Substitutions in a helical minibinder against ribonuclease VapC

The site on ribonuclease VapC from Microthrix poses a mixed chemical problem: its helices present leucines among acidic side chains and arginines, so a binder has to cover nonpolar surface while accommodating charges of both signs. All structures and outcomes described here are computed, and none is measured.

Target sequence: MTIVVDANVVIAVLNPNHLFHEAALERCLRDGQPLIQGITRAEALIHPTRSGQLDDADAELRRLGFTTEPLDNAVADRARQLRADHGNKNFPMVDAVVVAFGAERNLPVVTCDAKWPAIDDVEVEVLSADSAVG

Starting 68-residue minibinder: MTPEEKRERFLAELNYFQRVMRLLNERKDALLAAAGSEEERARINEDYREKYRDNEEYFERKAREILQ

Each mutant is made from, and compared with, the working design, meaning the best so far. Substitutions are always in the binder and carry forward only where stated.

1. L23K/E26K/L31G alters helix 1, where Leu23 lies against target Leu25, Glu26 and Arg30, binder Glu26 forms a salt bridge with that arginine, and Leu31 has no stable contact. The mutant ranks worse. It has no reliable docked position, possibly because the lysines bring positive charge toward Arg30.

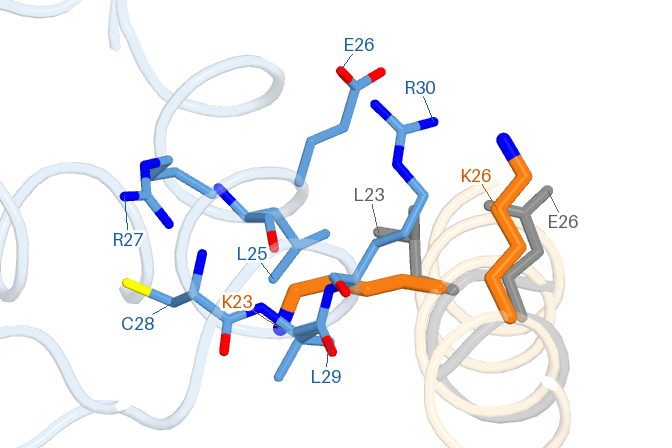
L23K and E26K overlaid on the working design's pose near target Leu25, Glu26 and Arg30, with old side chains gray, new ones orange and target residues blue. In every panel, a dashed line is a polar contact in that particular model; some don't hold up in repeat predictions, and the text doesn't count them.

2. Y16H/R19K/R22P replaces Tyr16, which touches target His21 and Leu25 and hydrogen-bonds to Glu60; Arg19, which rests on Leu25; and Arg22, near target Arg30. Computed binding goes down. His16 keeps only the hydrogen bond, while Lys19 gains a salt bridge to target Glu22. Lost packing or a helix-distorting proline may outweigh that gain.

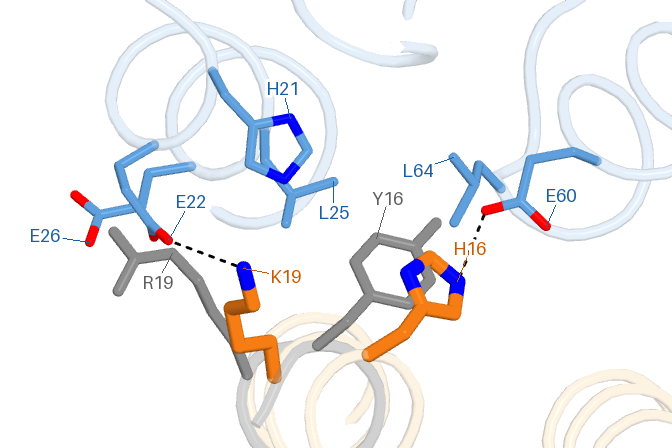
Y16H and R19K with target His21, Glu22, Leu25 and Glu60.

3. R27K/L31F changes Arg27, which leans on target Arg30, and the noncontacting Leu31. Predicted affinity falls sharply. No dependable complex emerges, so contacts cannot show which substitution is responsible.

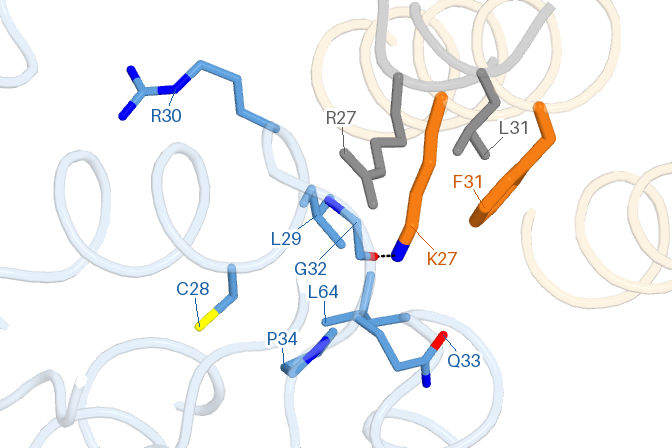
R27K and L31F near target Leu29, Arg30 and Gly32.

4. Y16L/L23W/Y58W spans both helices: Tyr16 and Leu23 share target Leu25, and Tyr58 in helix 2 meets target Arg63. The mutant ranks far worse. Its placement is uncertain; bulky tryptophans may fit poorly, and leucine cannot supply the tyrosine's hydrogen bond.

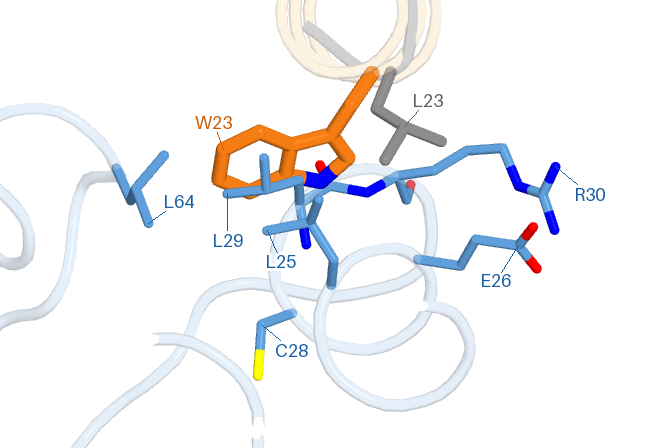
L23W overlaid on the working design's pose beside target Leu25, Glu26 and Arg30.

5. V20L/R27Y replaces Val20, seated against target Leu29 and Leu64, and Arg27, beside target Arg30. Computed binding goes down steeply, leaving no well-defined pose. Crowding between the target leucines is one possible cause, although V20L is not tested alone.

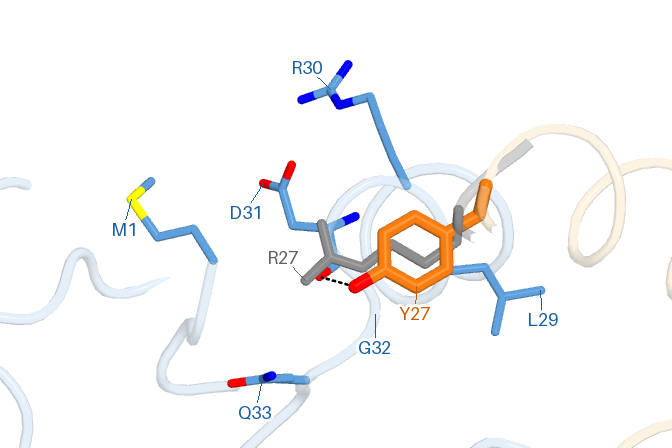
R27Y with target Arg30, Asp31 and Gly32.

6. R19Q/L23H/D54E changes two residues that touch target Leu25, along with Asp54, which contacts target Arg63 from helix 2. Predicted affinity falls by a wide margin. The binder cannot be placed reliably, perhaps because histidine is too polar to take over the packing of Leu23.

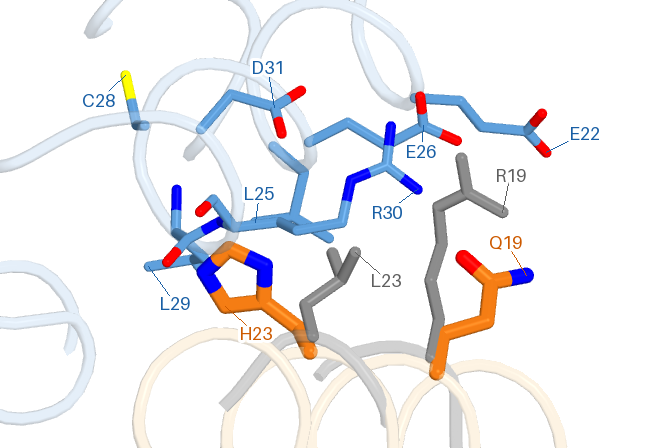
R19Q and L23H overlaid on the working design's pose near target Glu22, Leu25 and Glu26.

7. Y58H exchanges the ring lying against target Arg63 for a smaller one. The mutant ranks better and becomes the working design. His58 keeps the contact, binder Asn55 gains a hydrogen bond to Arg63, and binder Arg27 gains one to the backbone of target Gly32. Binder Arg61 also no longer sits near Arg63, suggesting that the helix settles with less repulsion.

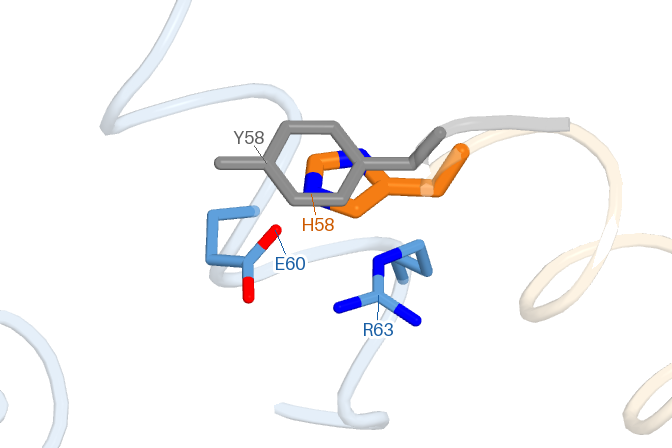
Y58H with target Glu60 and Arg63.

8. D47F puts an aromatic ring at a helix 2 position with no stable target contact. Computed binding goes down markedly. Phe47 only grazes target Gln33, and although binder Lys51 gains a hydrogen bond to the backbone of target Arg62, binder Leu24 loses target Leu29. The ring probably adds nonpolar surface without burying it.

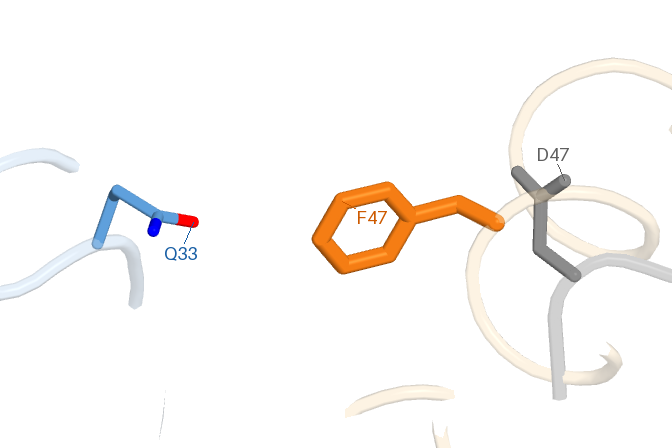
D47F beside target Gln33.

9. Y16R/D47E removes the tyrosine contacting target His21 and Glu60 and lengthens the noncontacting Asp47. This mutant ranks far worse and has no trustworthy pose. Arginine could in principle pair with Glu60, but may be a poor substitute for aromatic packing.

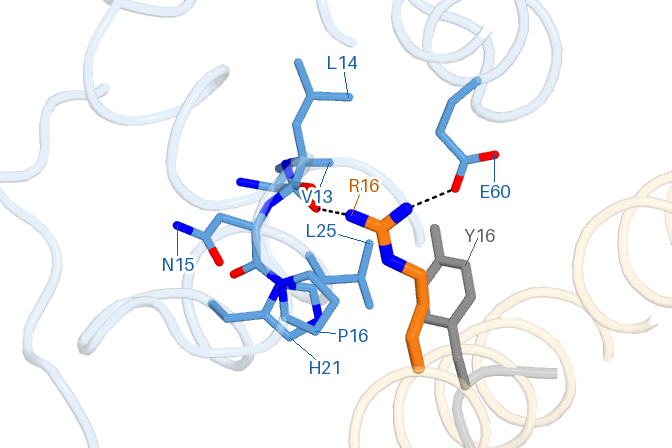
Y16R with target His21, Leu25 and Glu60.

10. D54L replaces an aspartate in marginal contact with target Arg63. Predicted affinity falls substantially. Leu54 now lies against Arg63, and binder Tyr16 gains contacts with target Leu25 and Arg63, but binder Leu24 separates from target Leu29. That loss, or the removal of negative charge near the arginine, may explain the result.

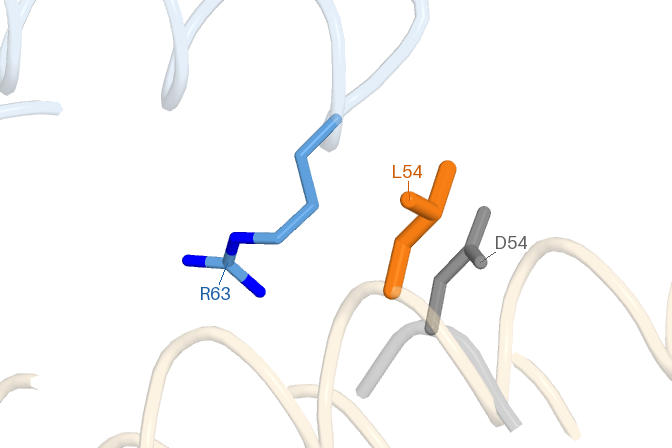
D54L beside target Arg63.

11. L24F/H58F changes Leu24 in helix 1, which touches target Leu29, and His58, against target Arg63. Computed binding goes up, and both substitutions carry forward. Phe24 reaches target Leu64 as well as Leu29, Phe58 stays on Arg63, and binder Asn55 adds a hydrogen bond to the Arg63 backbone. Fuller coverage of the leucines plausibly helps, though neither substitution is isolated.

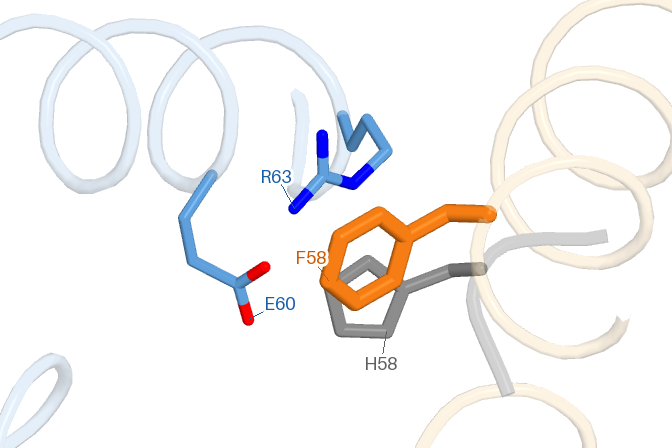
H58F with target Glu60 and Arg63.

12. R19L/E26I/F58L replaces the lightly contacting Arg19, the glutamate paired with target Arg30, and the ring on target Arg63. The result ranks far worse. All three new side chains touch the target, but the salt bridge disappears, and binder Asn55 loses its packing and backbone hydrogen bond with Arg63. Aliphatic contact apparently does not compensate.

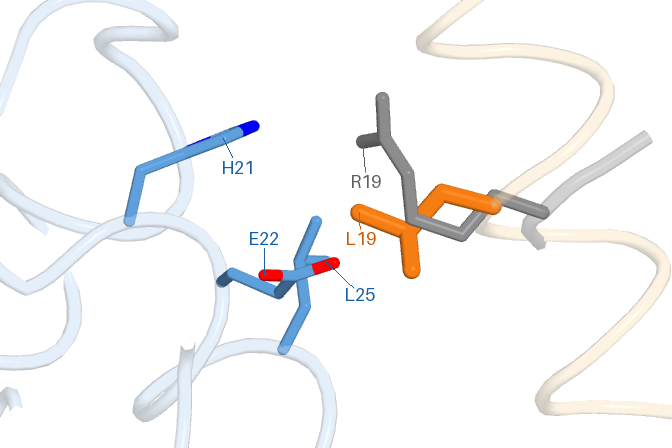
R19L with target His21, Glu22 and Leu25.

13. E26A/F58R again changes the partners of target Arg30 and Arg63. Predicted affinity falls. Ala26 cannot form a salt bridge, while Arg58 makes one with target Glu60 but approaches the like-charged Arg63. Repulsion may contribute, as may the lost packing of binder Phe24 against Leu64 and of binder Asn55 against Arg63.

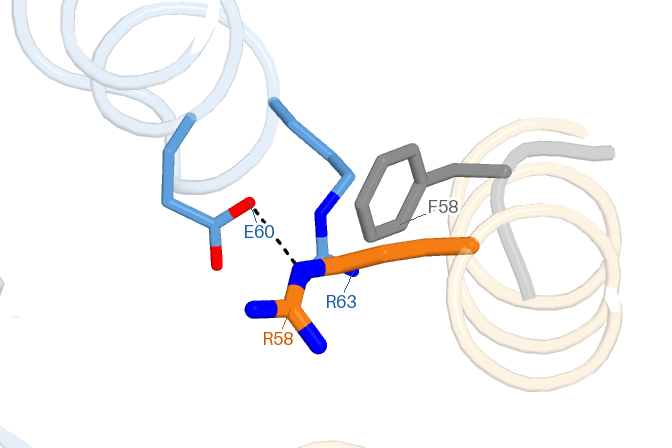
F58R with target Glu60 and Arg63.

14. F24I exchanges the ring spanning target Leu29 and Leu64 for a β-branched side chain. Computed binding goes down sharply. Ile24 makes no persistent contact, and binder Asn55 loses its bond to the target Arg63 backbone. Isoleucine probably lacks the reach needed here.

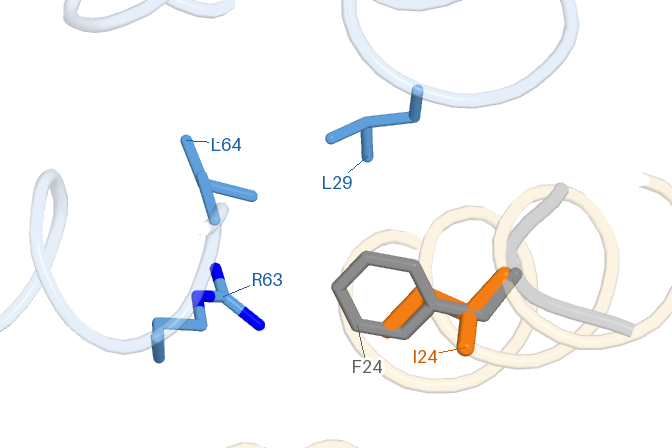
F24I with target Leu29, Arg63 and Leu64.

15. V20T swaps a methyl group for a hydroxyl on the valine touching target Leu29 and Leu64. The mutant ranks far worse. Thr20 retains both contacts, which suggests a penalty for burying a polar group among leucines. Binder Asn55 again loses its bond to the target backbone.

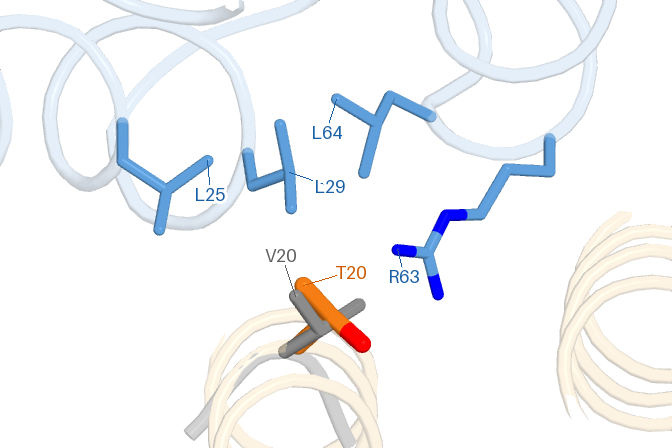
V20T among target Leu25, Leu29, Arg63 and Leu64.

16. F24H/K51L/D54L alters the ring on target Leu29 and Leu64, plus Lys51 and Asp54, which brush target Gly65 and Arg63, respectively. Predicted affinity rises, and all three substitutions are kept. His24 retains both leucine contacts and hydrogen-bonds to the Arg63 backbone, Leu54 lies along target Arg62 and Arg63, and Leu51 remains peripheral. Because D54L alone ranks far worse in mutant 10, its effect probably depends on its neighbors or is offset by them.

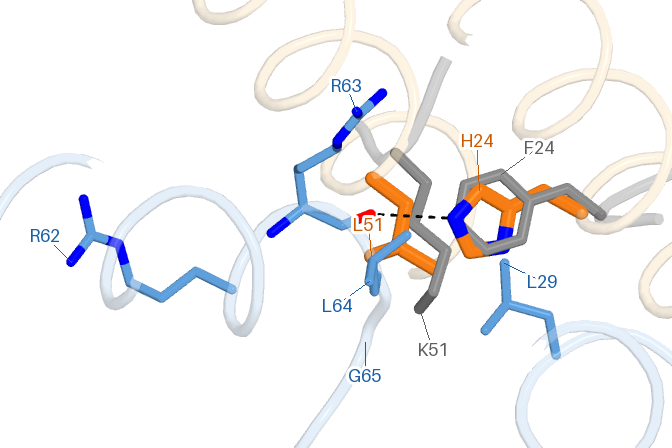
F24H and K51L with target Leu29, Arg63, Leu64 and Gly65.

17. L23F/K62P replaces Leu23, now against target Leu25, Glu26, Leu29 and Arg30, and Lys62, which forms a salt bridge with target Asp56. Computed binding goes down greatly, and no reliable pose remains. Phenylalanine may be too bulky, while proline removes a charge and may disrupt helix 2.

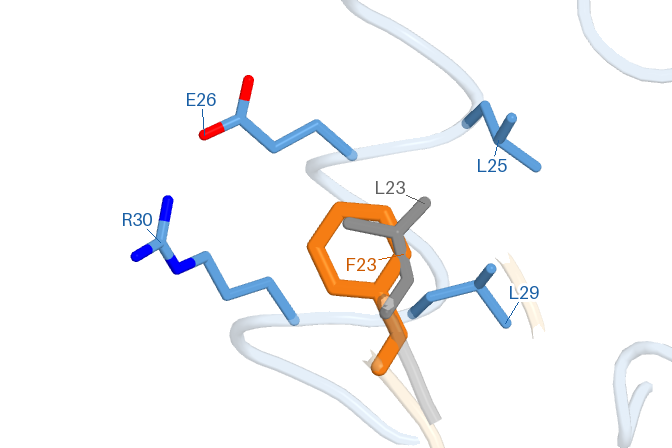
L23F with target Leu25, Glu26, Leu29 and Arg30.

The best design overall is mutant 16, which carries L24H/K51L/D54L/Y58F relative to the start and ranks far better than it, with a confidently predicted interface.

Final sequence: MTPEEKRERFLAELNYFQRVMRLHNERKDALLAAAGSEEERARINEDYRELYRLNEEFFERKAREILQ

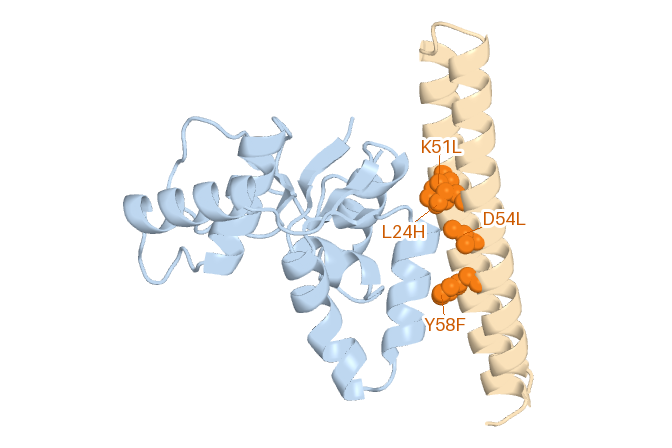
The final complex, with the target pale blue, the binder pale orange and side chains that differ from the start as orange spheres.

The predictions favor a binder whose first helix covers target Leu25, Leu29 and Leu64. They support a small nonpolar residue at binder position 20 and a ring at 24, where histidine combines packing with a hydrogen bond to the target backbone. Binder Tyr16, Leu23, Glu26 and Arg27 appear worth retaining, although they are only ever changed alongside other residues.

On helix 2, the favored arrangement surrounds target Arg63 with hydrogen bonds from Asn55, a phenylalanine or histidine ring at 58 and, in the company of His24 and Leu51, a leucine at 54. Binder Arg61 and Lys62 supply positive charge opposite target Asp56. The predictions disfavor a hydroxyl at 20, isoleucine at 24 and phenylalanine at the peripheral position 47. Less directly, they argue against helical prolines and added positive charge facing the target's arginines.